Client: My target is a TlpA family protein disulfide reductase from Alicyclobacillus: MTPVEVGGLAPDIQTKELSGESFSLQSLRGKPVLLNFFTPWCQPCIEETPDLKAFAEKYRNDIHVVMIDRGDGVGLVERYVTQYRLPASVVVLLDENDKWSGPYGVTGQPETFFITAGGKVVSHLLGPLTESQMLTYAKAAGMNVKEWGRTP

My starting minibinder has 93 residues: MKKSKTVKYTSSSGTEYVAKIFLDPDTGIPAQVQIRTKKGVVANISKMDGESDEIFIELLKEFLIKFSKQMPKDDGKKFIDKIDKEIDKLAKQ

Where do they meet?

Consultant: The binder's fourth strand pairs, backbone to backbone, with target W41 and Q43. Its first helix covers target W41, the G71 to G73 loop and a helix bearing G75, L76 and R79. All structures and changes in binding here are computed, not measured. Each variant is compared with the template, the best design so far.

Client: Binder E51 forms a salt bridge with target R79, while K66 lies against target G71 and D72, hydrogen bonding to the G71 backbone. Does E51D with K66E tighten or loosen the modelled complex?

Consultant: It loosens it. D51 keeps the bridge, but E66 loses the hydrogen bond and rests on target W41 and D72. Repulsion from D72 plausibly contributes.

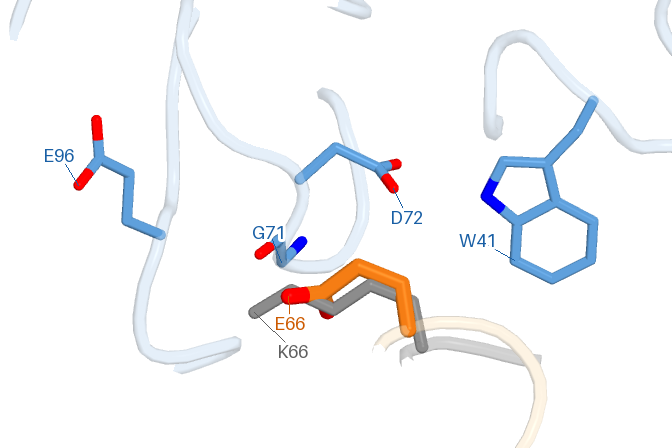
K66E near target W41, G71 and D72, with the old side chain gray, the new one orange and target residues blue. In every panel, a dashed line is a polar contact in that particular model; some don't hold up in repeat predictions, and the text doesn't count them.

Client: Binder L59 covers target G75, L76 and R79, and F63 touches target W41. How would L59I with F63K change engagement?

Consultant: Predicted engagement weakens greatly, and no reliable pose emerges. Burying a lysine's charge beside tryptophan may be costly, though L59I could share the blame.

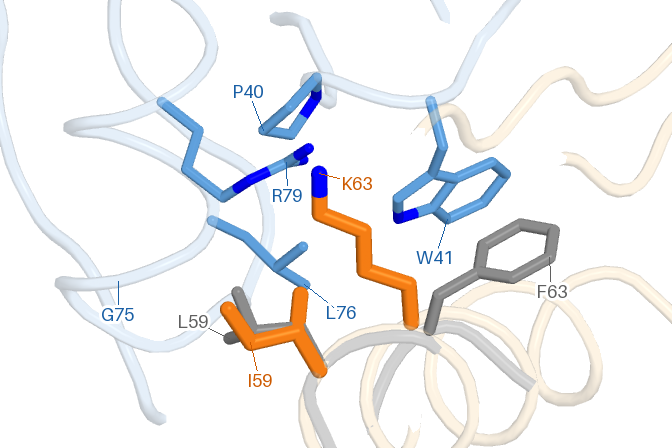
F63K and L59I, overlaid on the template's pose, near target W41, L76 and R79.

Client: Would ordering F63M with K66R, changing those contacts with target W41, G71 and D72, give me a better binder?

Consultant: Yes, a better one is predicted, and it becomes the template. M63 still touches target W41, while R66 keeps the G71 hydrogen bond and also reaches W41. Arginine's flat, charged end suits aromatic rings, which may help, but neither mutation is tried alone.

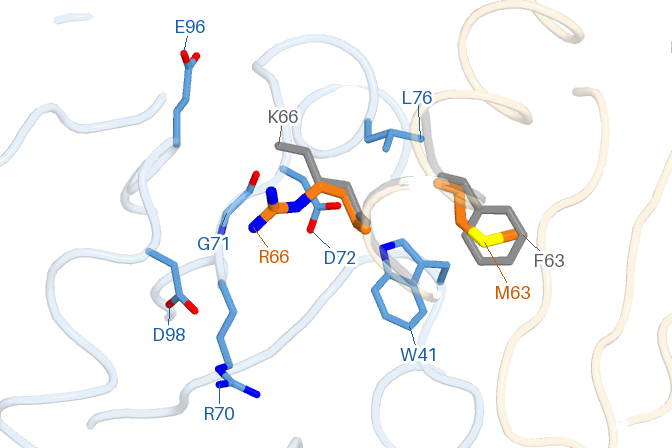
K66R and F63M near target W41, G71 and D72.

Client: Binder M48 rests on target R79 and Q83. E62 touches target L76 and hydrogen bonds to the G73 backbone. Would M48S with E62D mature affinity?

Consultant: No, predicted affinity erodes sharply. S48 hydrogen bonds to target R79, but D62 loses G73 and only grazes L76. Both replacements may be too short to preserve the packing.

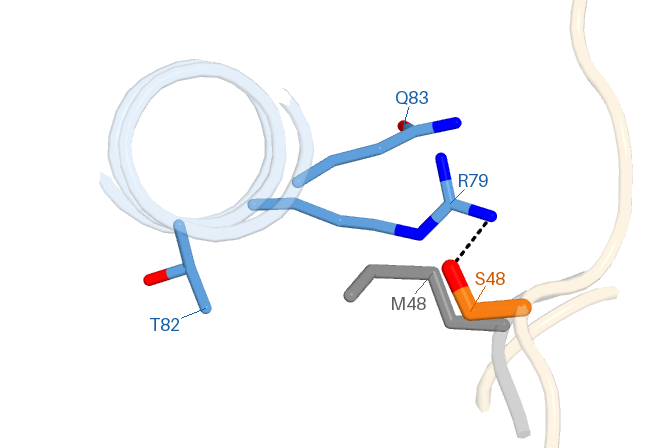
M48S near target R79, T82 and Q83.

Client: Binder Q70 hydrogen bonds to target Q109. What would you expect from Q70K with E62M, at the contact with target G73 and L76?

Consultant: Expect much weaker binding. Both hydrogen bonds disappear, M62 scarcely reaches target L76, and K70 lies against target W41. That packing probably fails to repay the losses.

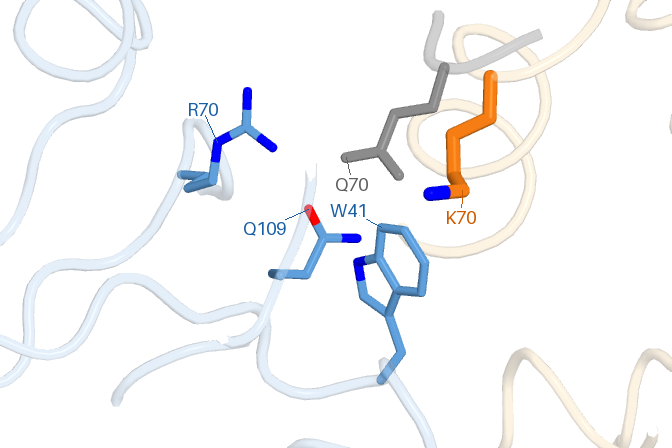
Q70K near target W41, R70 and Q109.

Client: Binder I45 brushes target L76 and R79, and E51 bridges to that arginine. How do I45E and E51Y affect the favourability of binding?

Consultant: It falls steeply in the prediction, with no dependable pose to interpret. Removing a salt bridge and placing a charge near target L76 are both possible causes.

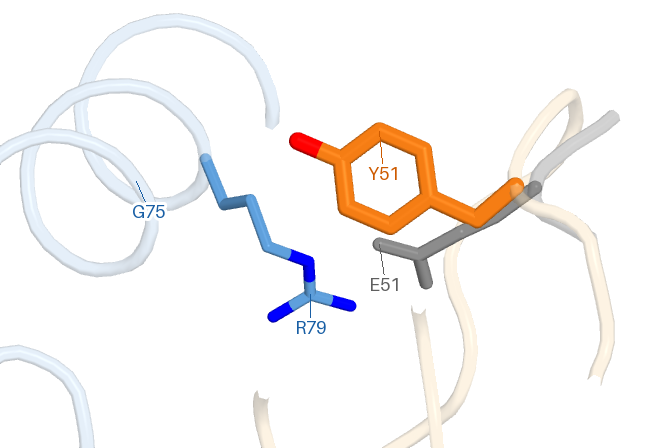
E51Y, overlaid on the template's pose, near target G75 and R79.

Client: The backbone of binder S46 hydrogen bonds to target R79. Does S46T with Q70K, again replacing the partner of target Q109, tighten or loosen the complex?

Consultant: The modelled complex loosens. T46 keeps the backbone bond, while K70 loses Q109 and sits on target W41, close to target R70. Those neighbouring positive charges may repel.

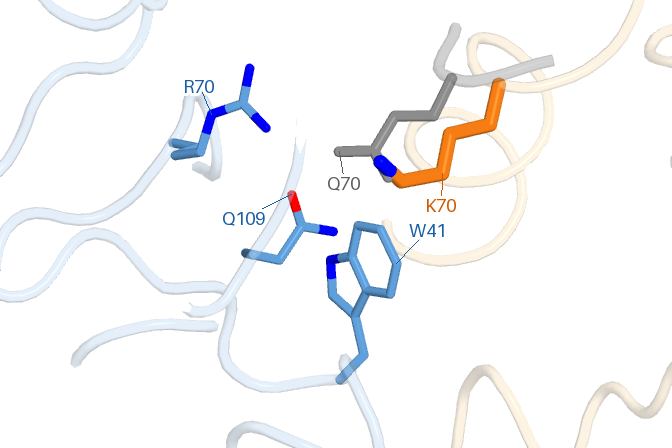
Q70K beside target W41, R70 and Q109.

Client: Binder N44 pairs with the backbone of target W41 and hydrogen bonds to Q43. Would N44T with E51Y, at the bridge to target R79, change engagement?

Consultant: Computed engagement weakens greatly. T44 retains both bonds, whereas Y51 merely leans on R79. The missing salt bridge is the likelier cause, although it is not isolated.

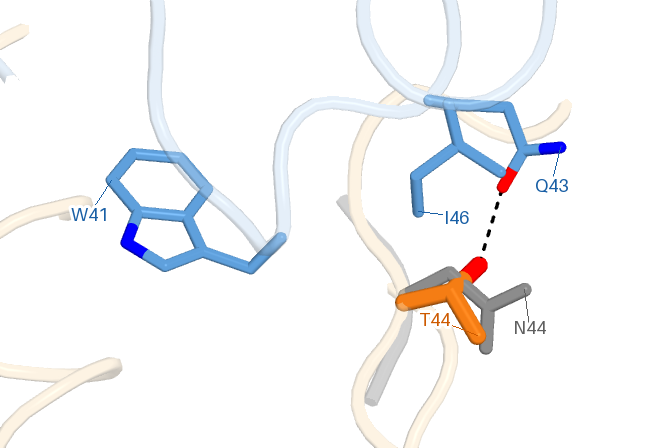
N44T near target W41, Q43 and I46.

Client: Would ordering N44D with S46E, where the strand bonds to target W41, Q43 and R79, get me a better binder?

Consultant: No, a worse one is predicted. Both backbone bonds survive, but D44 loses target Q43, perhaps because aspartate's side chain cannot donate a hydrogen bond as asparagine and threonine can.

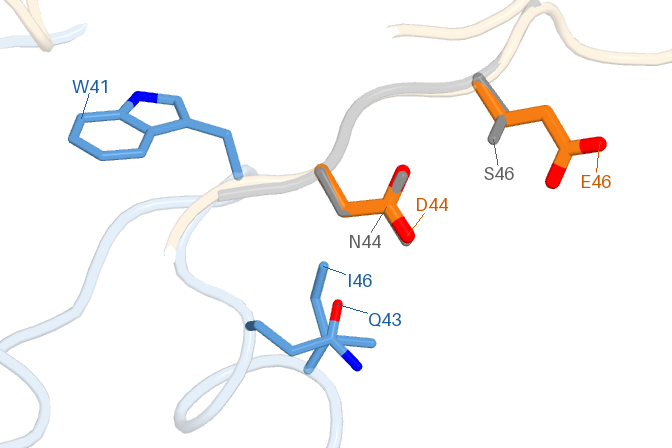
N44D and S46E near target W41, Q43 and I46.

Client: Binder A43 nestles against target W41. Would A43L with N44V, at the bonds to target W41 and Q43, count as affinity maturation?

Consultant: No, predicted affinity drops heavily, and the binder has no trustworthy placement. Leucine might crowd the tryptophan, and valine's side chain cannot hydrogen bond.

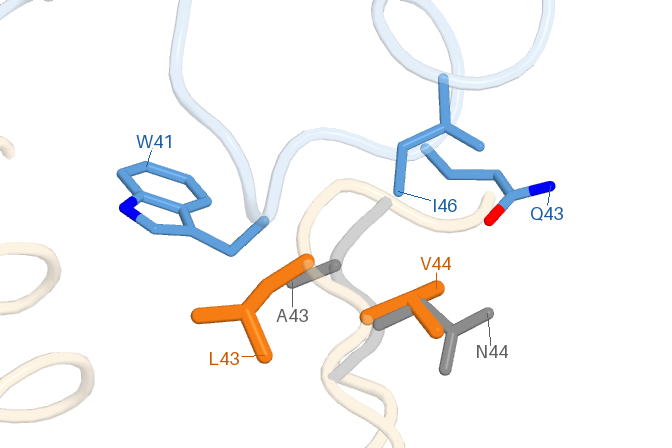
N44V and A43L near target W41 and Q43.

Client: Binder R66 touches target W41 and bonds to G71, while E62 bonds to target G73. What should I expect from E62K with R66L?

Consultant: Expect far weaker binding. K62 only skims target L76, and L66 rests on target D72. Losing both hydrogen bonds to the loop may contribute, with little gained in return.

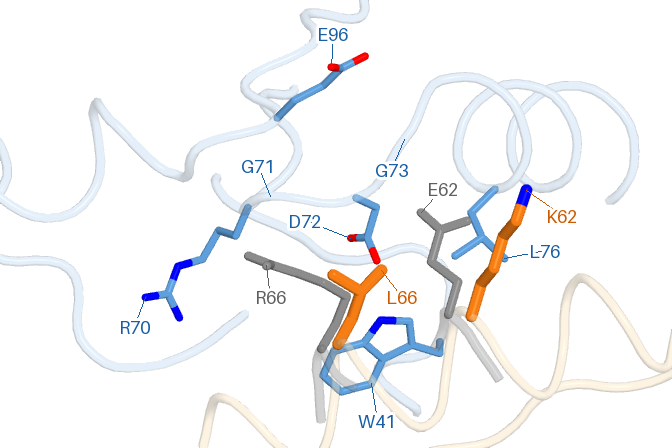
R66L and E62K near target W41, G71, D72, G73 and L76.

Client: What about L59Q, over target G75, L76 and R79, with R66K, beside target W41 and G71? Does binding become more favourable or less?

Consultant: Computed favourability is about the same, so the template stays. Q59 touches target G75 and R79 and bonds to the L76 backbone. K66 keeps the G71 bond, and binder M63 gains contact with L76. Gains and losses may cancel.

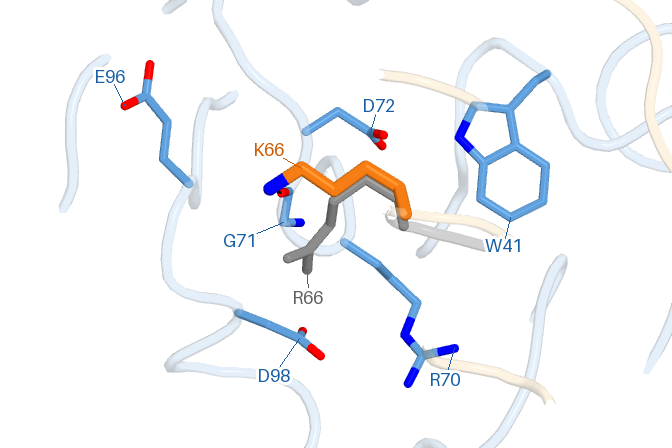
R66K near target W41, G71 and D72.

Client: Binder L59 still covers that helical patch, and M63 touches target W41. Does L59F with M63V tighten or loosen the complex?

Consultant: It tightens the modelled complex, and this becomes the template. F59 covers the same residues, and V63 touches both target W41 and L76. Binder I45 now rests on target R79, and R66 gains a salt bridge with target D72. A larger side chain beside a smaller one may seat the helix better.

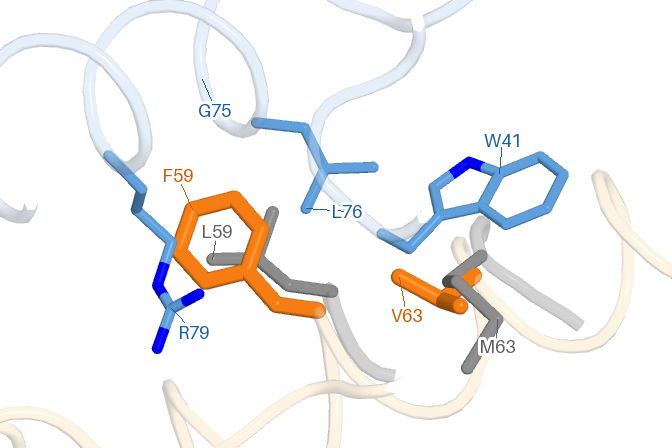
L59F and M63V near target W41, G75, L76 and R79.

Client: How would A43S, against target W41, and E62L, at target G73 and L76, change engagement?

Consultant: Predicted engagement is essentially unchanged, so neither is kept. S43 hydrogen bonds to the W41 backbone, L62 loses G73 and hardly reaches L76, and binder M48 loses a contact with target T82. The new bond may offset these losses.

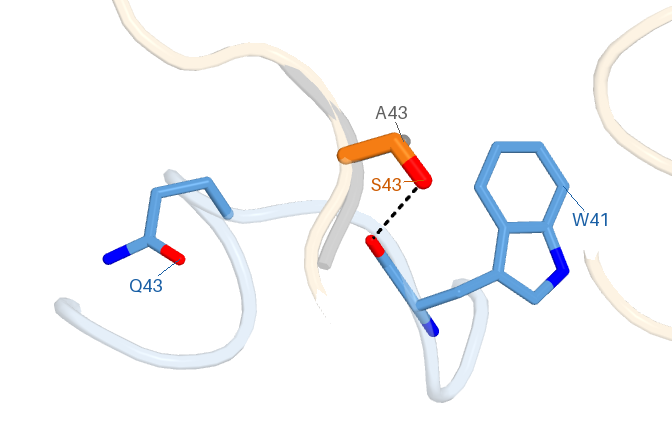
A43S near target W41 and Q43.

Client: In this template, M48 touches target R79, T82 and Q83, and F67 touches target W41. Would ordering M48L with F67Y improve my binder?

Consultant: No, an equivalent binder is predicted, and the template stays. L48 loses only T82, and Y67 still meets W41. Both mutations seem to preserve the chemistry that matters.

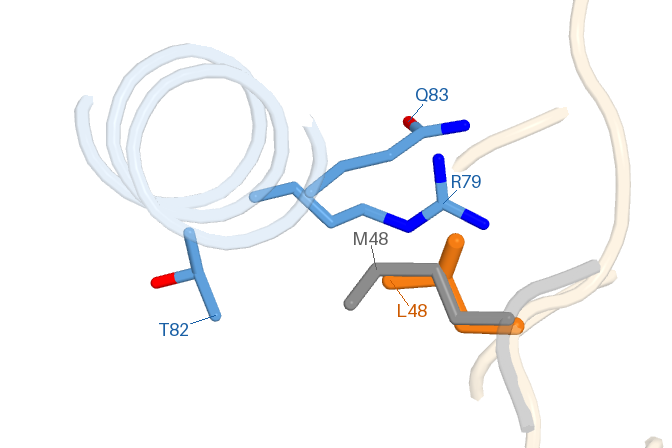
M48L near target R79, T82 and Q83.

Client: Binder R66 now touches target W41, bonds to the R70 and G71 backbones and bridges to D72. Would R66M with E62L, at target G73 and L76, mature affinity?

Consultant: No, predicted affinity stays flat, and neither is kept. L62 lies against target L76, and M66 against target W41 and D72. Their polar bonds vanish, as does binder M48's contact with target T82. Hydrophobic packing may compensate, but the contacts do not fully explain this tolerance.

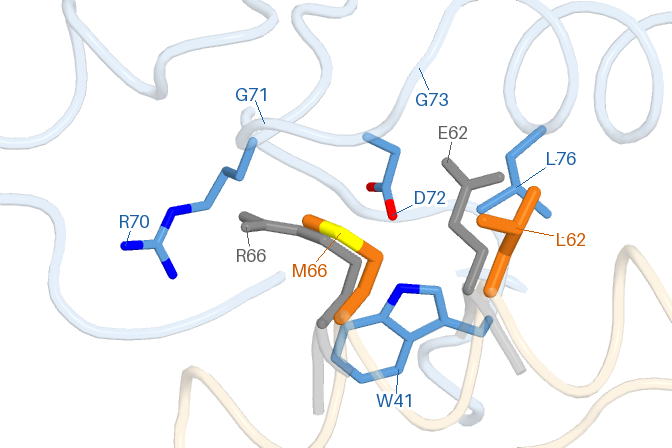
R66M and E62L near target W41, D72, G73 and L76.

Client: What would you expect from M48R, over target R79, T82 and Q83, with E62S, at target G73 and L76?

Consultant: Expect much weaker binding. R48 touches R79 and Q83 and bonds to the R79 backbone, but loses T82. S62 loses G73 and only brushes L76. Serine may be too small, and arginine beside arginine may be unfavourable.

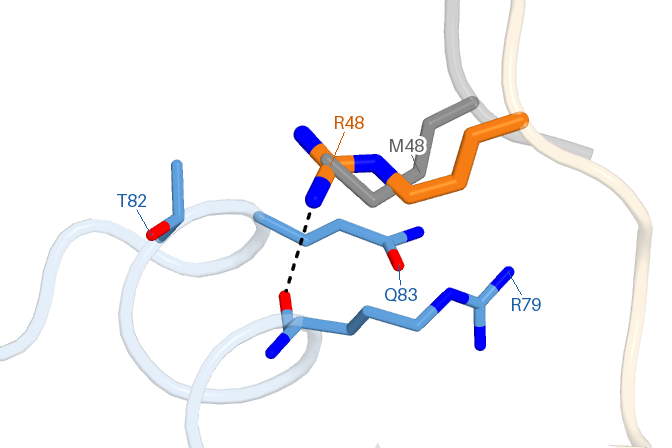
M48R near target R79, T82 and Q83.

Client: Which design is best overall?

Consultant: The one carrying L59F, F63V and K66R relative to the start. It is predicted to bind far better, with a confidently modelled interface: MKKSKTVKYTSSSGTEYVAKIFLDPDTGIPAQVQIRTKKGVVANISKMDGESDEIFIEFLKEVLIRFSKQMPKDDGKKFIDKIDKEIDKLAKQ

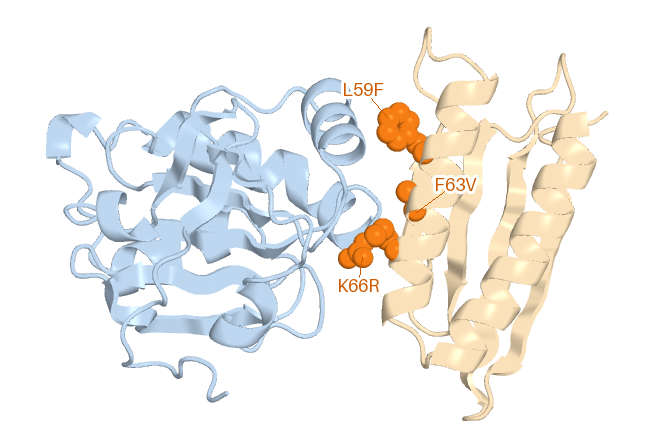
The final complex, with the target pale blue, the binder pale orange and side chains that differ from the start as orange spheres.

Client: So what does this target want from a binder?

Consultant: The predictions favor a strand paired with target W41 and Q43, with a small residue at binder position 43 and a hydrogen bond donor at 44. Around target R79, they favor glutamate at binder 51 and hydrophobic side chains at 45 and 48. On the binder's helix, they favor F59 with V63 over target L76 and W41, an aromatic ring at 67, arginine at 66 facing target D72, and glutamine at 70 for target Q109.

Glutamate is the safest choice at binder 62, yet its hydrogen bond seems dispensable: both leucine variants hold level, one even with methionine at 66. The predictions discourage short side chains at binder 62, bulk at 43, charge at 45, 48 or 63, tyrosine at 51, an acid at 66 and lysine at 70. Because the mutations come in pairs, each of these preferences remains an inference.